# Changing a minibinder against a twin-arginine translocation pathway signal protein

The target is a bacterial twin-arginine translocation pathway signal protein, possibly just one domain of it.

Target sequence: MRHLLLAALFLPASFVSGKLTAPREYRLRLFNTHTLERLDVVYRRGGVYDPGALMKLDLFLRDWRADRVKHYDPRLFDLLTELAAKAGRPEAEIHVVCGYRAPATNKSLRGRSSGVAEKSLHIKGAAVDIRLPGTRTSRLRDAALALKGGGVGYYARSDFLHVDIGRVRRW

Starting binder: MSKELDRKLKKLRRAIKKAARRGDPEIREVLFEGINDSLEKLLAKYKKKGDKKAYRRIKKLQKEMQKAK

Predicted starting complex, target first:
Amino acid sequence: MRHLLLAALFLPASFVSGKLTAPREYRLRLFNTHTLERLDVVYRRGGVYDPGALMKLDLFLRDWRADRVKHYDPRLFDLLTELAAKAGRPEAEIHVVCGYRAPATNKSLRGRSSGVAEKSLHIKGAAVDIRLPGTRTSRLRDAALALKGGGVGYYARSDFLHVDIGRVRRW
Amino acid sequence: MSKELDRKLKKLRRAIKKAARRGDPEIREVLFEGINDSLEKLLAKYKKKGDKKAYRRIKKLQKEMQKAK
Repeated sequence: MRHLLLAALFLPASFVSGKLTAPREYRLRLFNTHTLERLDVVYRRGGVYDPGALMKLDLFLRDWRADRVKHYDPRLFDLLTELAAKAGRPEAEIHVVCGYRAPATNKSLRGRSSGVAEKSLHIKGAAVDIRLPGTRTSRLRDAALALKGGGVGYYARSDFLHVDIGRVRRW
Repeated sequence: MSKELDRKLKKLRRAIKKAARRGDPEIREVLFEGINDSLEKLLAKYKKKGDKKAYRRIKKLQKEMQKAK
């Protein structure tokens, strides 16, 4: 039995029962609900991240209001692929509601809020707000919580889930 | 019970109510994220102090916030 990826001829291979195998591919299919852009990219093969794919992801997740790009910690992309798989939807298109928020954008949205922290992991390129169409957002929340990969914020009224790679916490 | 904690929790409860009344989803998310970050900082502070009663009060307000989102 053989994996079908011919591009794997450039990748390290190992034999299993006398067969060649290619490194596992980690792929994200994304739709941005504000810019209406789509991205479908293999960003990691085995243990190796693809820098060009990561740059495409950073551009996709940019603050579209400010037209500002932030480098994302690629562990967030690993969390998203695990989340989709945990939800039983490993090949589904993830809808991105919000990615990077530039500090000025975050301040504008926040306004004056005495006693409320000003920080956001969206400012640090470490958080994303998502939906997974075909999966109830409450079930996506439960899958994200089970992964214990970071913070999970559930917004039932607005129908989206915040996920990040910070401390494990929920709200 | 600490007067400082009481004041901070009252401010945060008011912030929760104001955030819950906003209509714009992005404004709501920014506000609730900031409120939760403030609550998480308080939880860490009072866990380190070993103040179980304060920790429970902060946790209770966090649950109130979760219901308001």

All structures and binding changes here are computed predictions, and none has been checked by measurement.

## Trial 1: E29D

Binder E29, in helix 2, forms a salt bridge with target R101 and hydrogen bonds with H122 and H162, close to the target's acidic D129. With E29D, predicted binding is about the same. The shorter acid keeps those interactions and adds a hydrogen bond to target Y155, so either length seems to fit. The starting design remains the template.

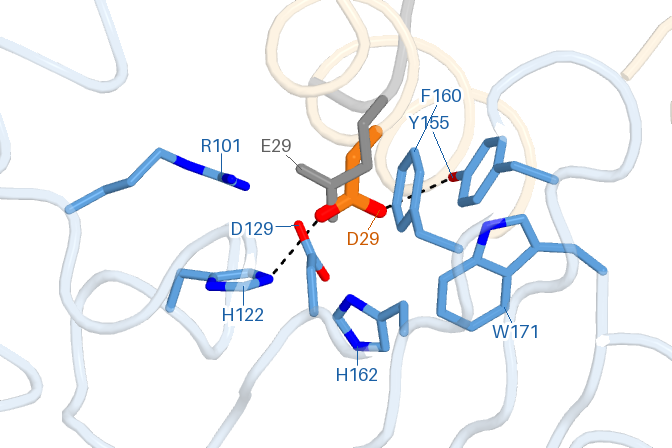
E29D near target R101, H122 and H162, with the old side chain gray, the new one orange and target residues blue. Dashes in these pictures mark polar contacts in a single prediction; the text follows the consensus of the predictions, so the two can differ.

## Trial 2: E33L

One turn along, binder E33 also pairs with target R101, hydrogen-bonds to S120 and lies against W171. E33L makes predicted binding weaker. Leucine keeps only the W171 contact, and having no charge or polar group, it probably cannot compensate for the lost bonds.

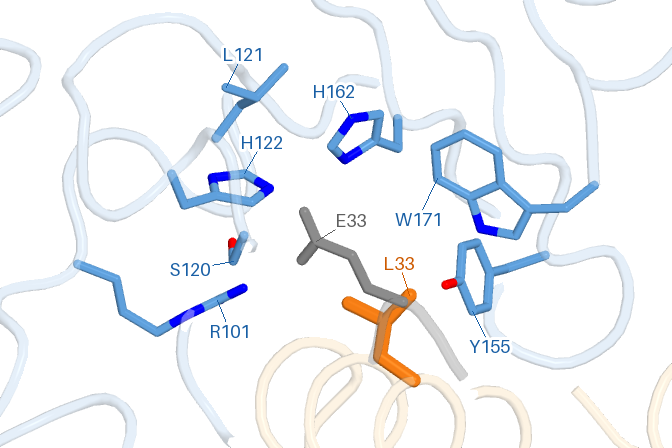
E33L beside target R101, S120 and W171.

## Trial 3: G34M

Binder G34 makes a backbone-to-backbone hydrogen bond with target A117. Predicted binding is weaker with G34M. Methionine reaches target R110, but the A117 bond disappears, as does the bond from binder S38 to target G115. A side chain here likely holds the helix away from that loop.

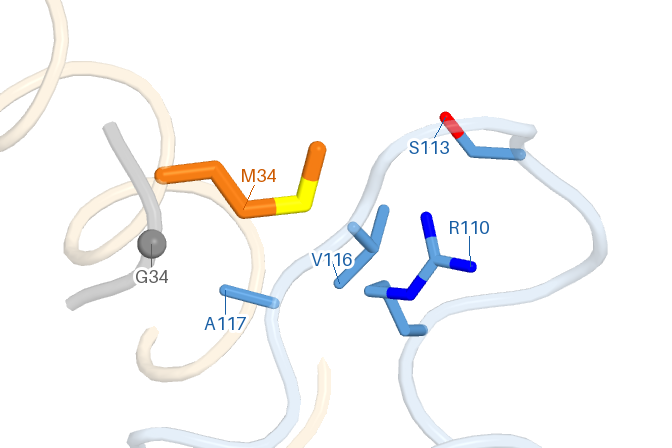
G34M with target R110, V116 and A117.

## Trial 4: I27V and E29D

I27V trims a helix 2 residue resting on target L109, while E29D again shortens the partner of target R101. Predicted binding is stronger, and this becomes the template. Valine still touches L109, D29 bonds as in trial 1, and binder P25 gains contact with target F160. Since E29D alone was neutral, the smaller residue at 27 probably helps, though perhaps only alongside D29.

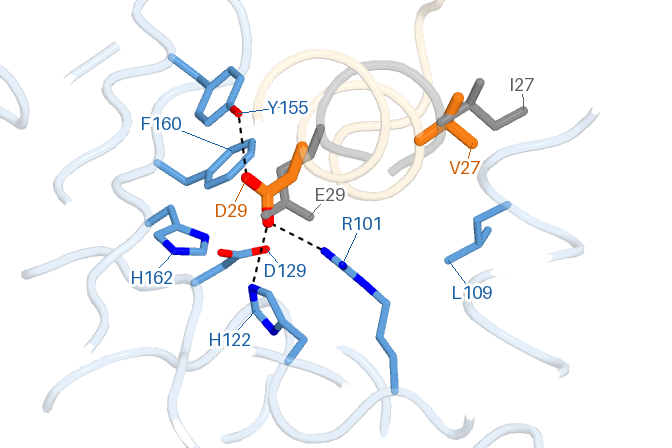
I27V and E29D near target L109, R101 and H162.

## Trial 5: L12F and A15L

L12F and A15L enlarge binder helix 1 residues that only graze target G115 and V116, respectively. Predicted binding is far weaker, and the variant has no reliably modelled placement on the target. Extra bulk might crowd the target loop or disturb the binder's fold, but neither change can be singled out.

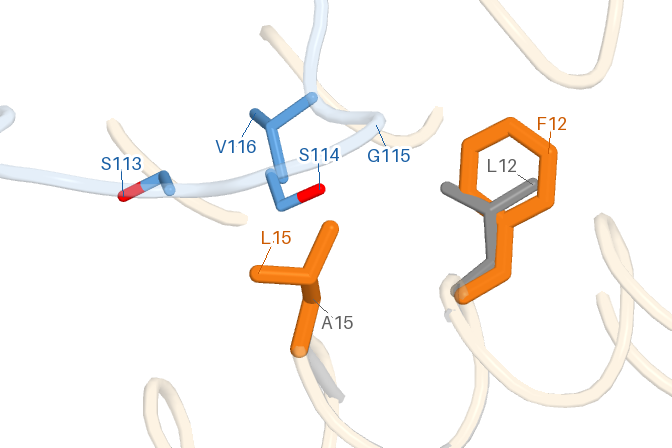
L12F and A15L, overlaid on the template's pose, near target G115 and V116.

## Trial 6: S38L

In helix 2, binder S38 hydrogen-bonds to the backbone of target G115 and A117. S38L leaves predicted binding much weaker. Leucine leans on target G115 and V116 without bonding, and binder D37 loses its salt bridge to target R169. The loop's exposed backbone seems to need a small polar partner.

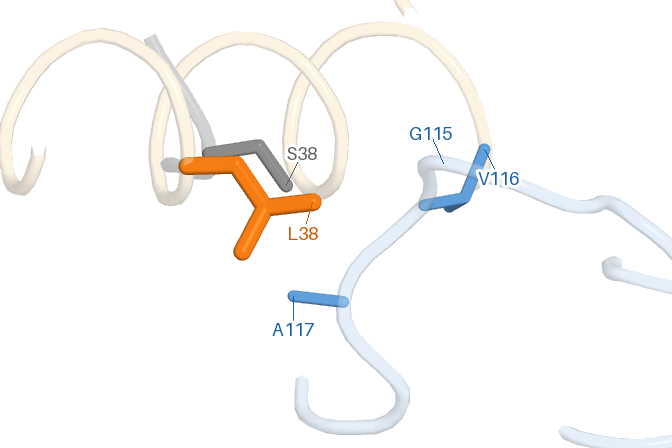
S38L against target G115, V116 and A117.

## Trial 7: D37I

D37I replaces the binder acid paired with target R169. The result is far weaker predicted binding. Isoleucine touches target A117 instead, and binder D29 loses its hold on target H162. The cost may therefore reflect both the missing charge and a disturbance further along the helix.

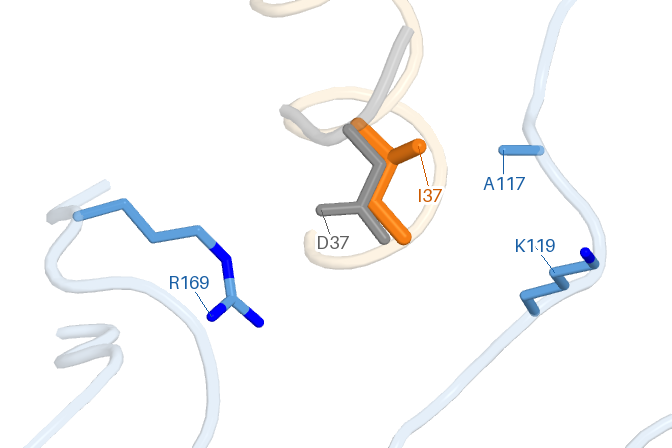
D37I with target A117, K119 and R169.

## Trial 8: G34E

G34E puts an acid in place of the binder glycine bonded to target A117. Predicted binding is much weaker. Glutamate gains a salt bridge with target R110 and touches V116 and E118, yet the A117 bond is lost, as with methionine. Close backbone approach apparently matters more here than a new charge pair.

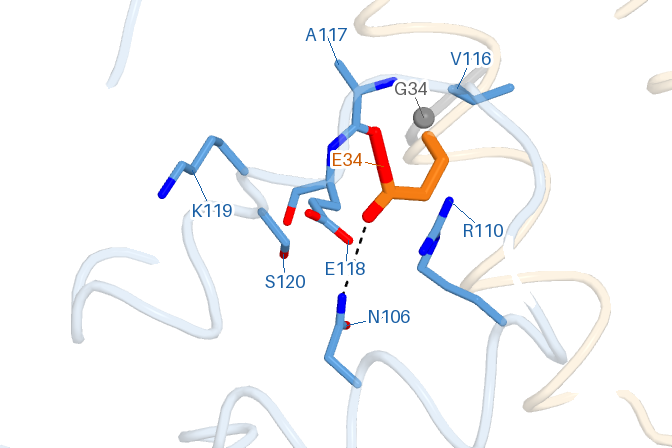
G34E among target R110, V116, A117 and E118.

## Trial 9: K69A

The binder's last residue, K69, hydrogen-bonds to the backbone of target Y154 and W171 and rests against Y155 and W171. With K69A, predicted binding is stronger, giving a new template. Alanine retains only the Y155 contact, so the contacts do not explain the gain. Possibly it helps to remove a flexible, positive side chain from an arginine-rich surface.

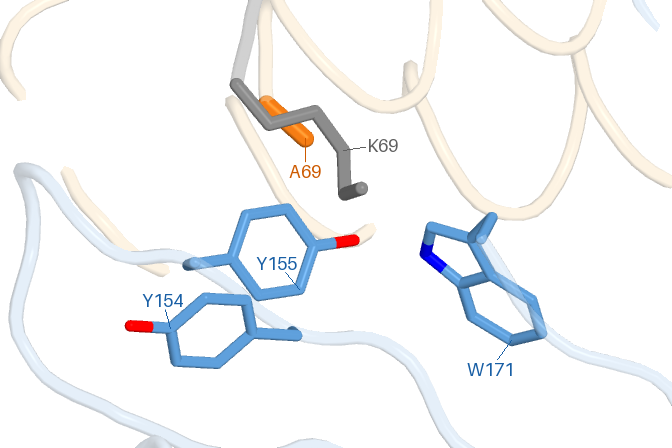
K69A beside target Y154, Y155 and W171.

## Trial 10: P25E, D29Q, E40Q and A68I

P25E alters the binder's contact with target S158 and F160. D29Q and E40Q neutralize the partners of target R101 and R167, and A68I enlarges a helix 3 residue whose backbone bonds to target R157. Together they give weaker predicted binding.

E25 gains a salt bridge to target R131, but Q29 only hydrogen-bonds to R101 and no longer bonds to H122. Q40 loses R167, and I68 has no lasting contact. The lost charge pairs are plausible causes, though no change is isolated.

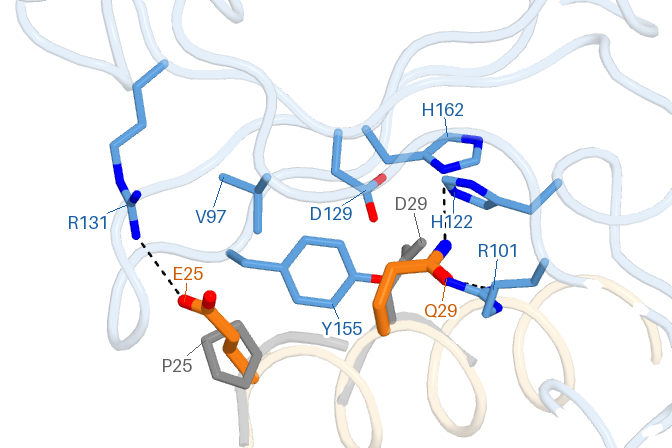
D29Q and P25E near target R101, H162, V97 and R131.

## Trial 11: E26R

Early in helix 2, binder E26 pairs with target R65 and touches C98. E26R reverses the charge, and predicted binding is far weaker. The binder adopts a different pose, with R26 next to target R131, T137 and D159. Repulsion from R65 probably disfavors the original placement, and the new contacts do not make up for it.

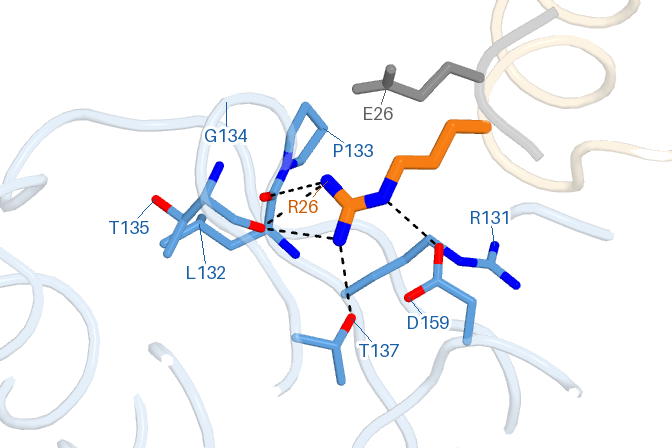
E26R, with the old binder overlaid on the new pose, near target R131, T137 and D159.

## Trial 12: R28A, N36F, Q66R and A69M

R28A removes a binder arginine that bonds to target S158 but sits near the like-charged R157. N36F and Q66R change residues touching target W171, and A69M enlarges the one on Y155. Predicted binding is essentially unchanged, so the template stays.

A28 touches target Y155, F36 spreads across R169 to W171, R66 bonds to R170's backbone, and M69 adds W171 and backbone bonds. Meanwhile, binder E40 loses its salt bridge to target R167. Gains and losses may cancel.

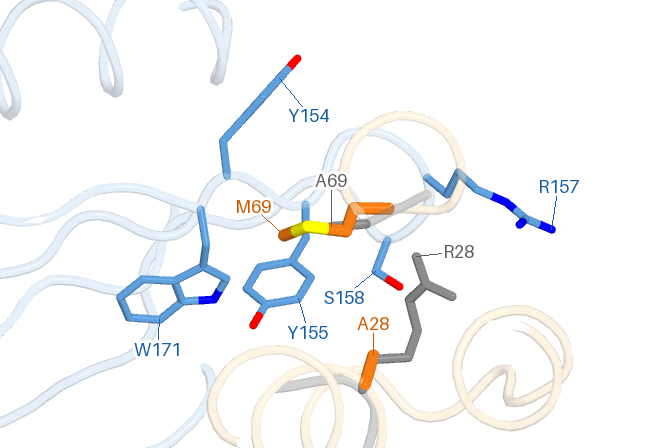
A69M and R28A around target Y155, R157, S158 and W171.

## Trial 13: R21K, G23S, R28I and A68V

R21K and G23S alter binder residues just before helix 2 that lack stable target contacts. R28I replaces the arginine beside target R157, and A68V changes a residue whose backbone bonds to R157. This combination has stronger predicted binding and becomes the template.

I28 lies against target Y155, K21 and S23 only brush the R157 loop, and V68 makes no consistent contact. Trading charge repulsion for hydrophobic packing at 28 is a reasonable explanation, but it is never tested alone, and trial 12 removed the same charge without a net gain.

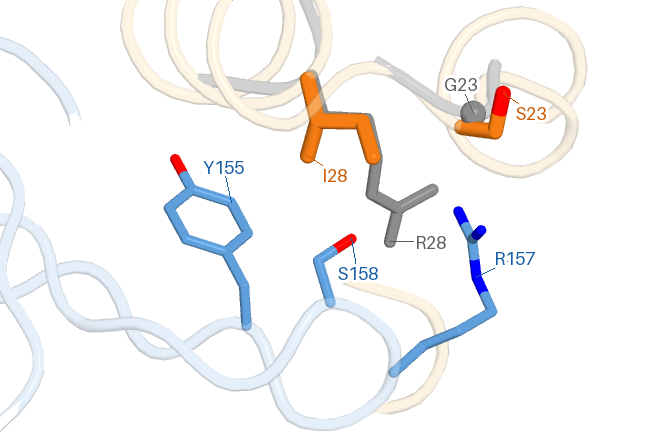
R28I and G23S near target Y155, R157 and S158.

## Trial 14: V27L

V27L lengthens the binder side chain on target L109. Predicted binding comes out weaker. Leucine touches the same residue, so the contacts offer no clear cause. Taken with trial 4, the result suggests that compact valine fits better than either larger side chain.

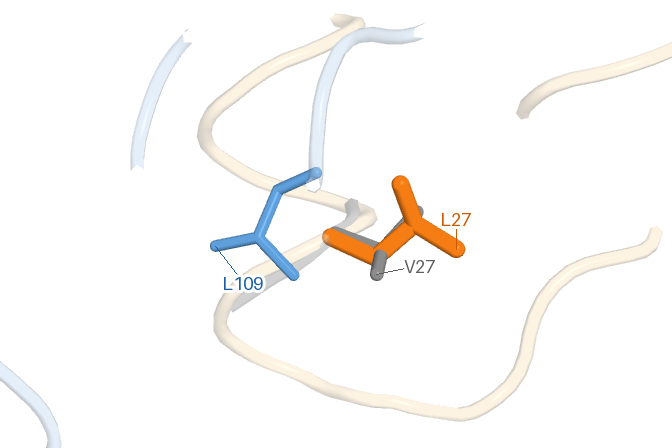
V27L against target L109.

## Trial 15: D29K and F32Y

D29K reverses the binder charge facing target R101, H122 and H162, while F32Y adds a hydroxyl to a ring resting on target Y155. Predicted binding is weaker. The pose changes, and neither new residue keeps a stable contact. Lysine facing R101 is the likelier problem, although the two changes are not separated.

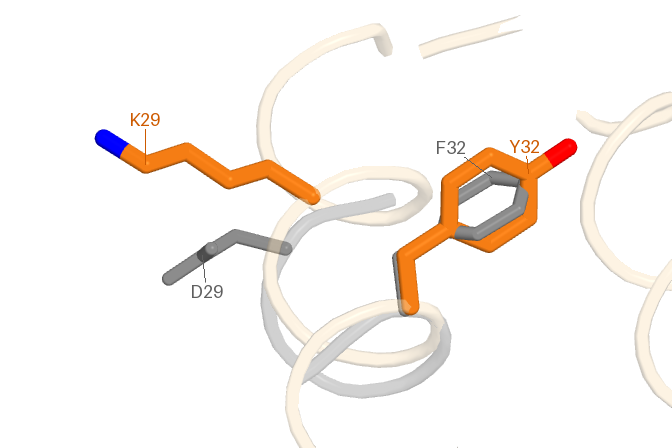
D29K and F32Y, with the old binder overlaid on the new pose and no target residue close enough to draw.

## Trial 16: E33I

In this template, binder E33 bonds to target R101, S120 and the L121 backbone, and touches H162 and W171. E33I gives much weaker predicted binding. Isoleucine keeps only the contacts with those two rings, and binder G34 and S38 lose bonds to target A117 and G115. As with leucine, packing seems a poor substitute for the polar network.

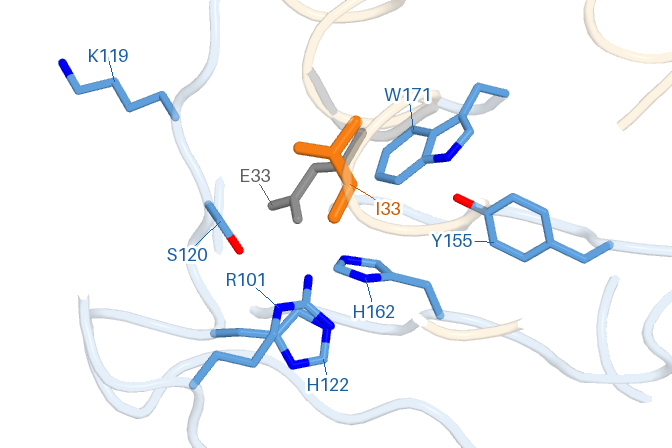
E33I among target R101, S120, H162 and W171.

## Trial 17: A19M and E33D

A19M enlarges a helix 1 residue at the edge of target R157, and E33D shortens the acid bonded to target R101 and S120. Predicted binding is far weaker. M19 remains peripheral, while D33 makes only marginal contact with R101 and S120. Aspartate is probably too short, though A19M may contribute.

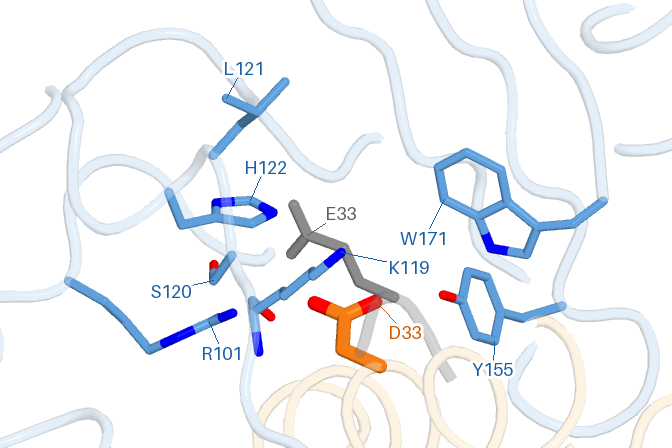
E33D near target R101, S120 and Y155.

## What this target wants

The best design comes from trial 13 and carries R21K, G23S, I27V, R28I, E29D, A68V and K69A. Its interface is modelled with confidence, and its predicted binding is far stronger than the starting design's.

Final binder: MSKELDRKLKKLRRAIKKAAKRSDPEVIDVLFEGINDSLEKLLAKYKKKGDKKAYRRIKKLQKEMQKVA

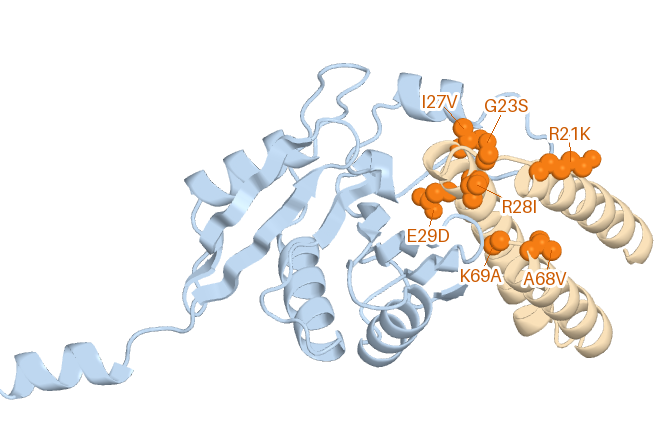
The final complex, with the target pale blue, the binder pale orange and side chains that differ from the start as orange spheres.

Binder helix 2 carries most of the interface, and the predictions favor acids along it facing the target's arginines. Position 29 takes aspartate or glutamate against target R101, H122 and H162, whereas 33 appears to need glutamate's charge and reach. Binder E26 pairs with target R65. D37 is also favored over isoleucine, although its R169 salt bridge is absent from the final model.

Along the target's G115 to A117 loop, the predictions favor glycine at binder position 34 and serine at 38, both bonding to the backbone. Against target L109, valine does best at 27. Binder I28 and a small A69 both touch target Y155, though only the change at 69 is supported on its own.

The predictions argue against positive charge at 26 and probably 29, hydrophobic replacements at 33, 37 or 38, large side chains at 34, and enlarging 12 and 15 together. New contacts generally do not repay the loss of helix 2's central polar bonds.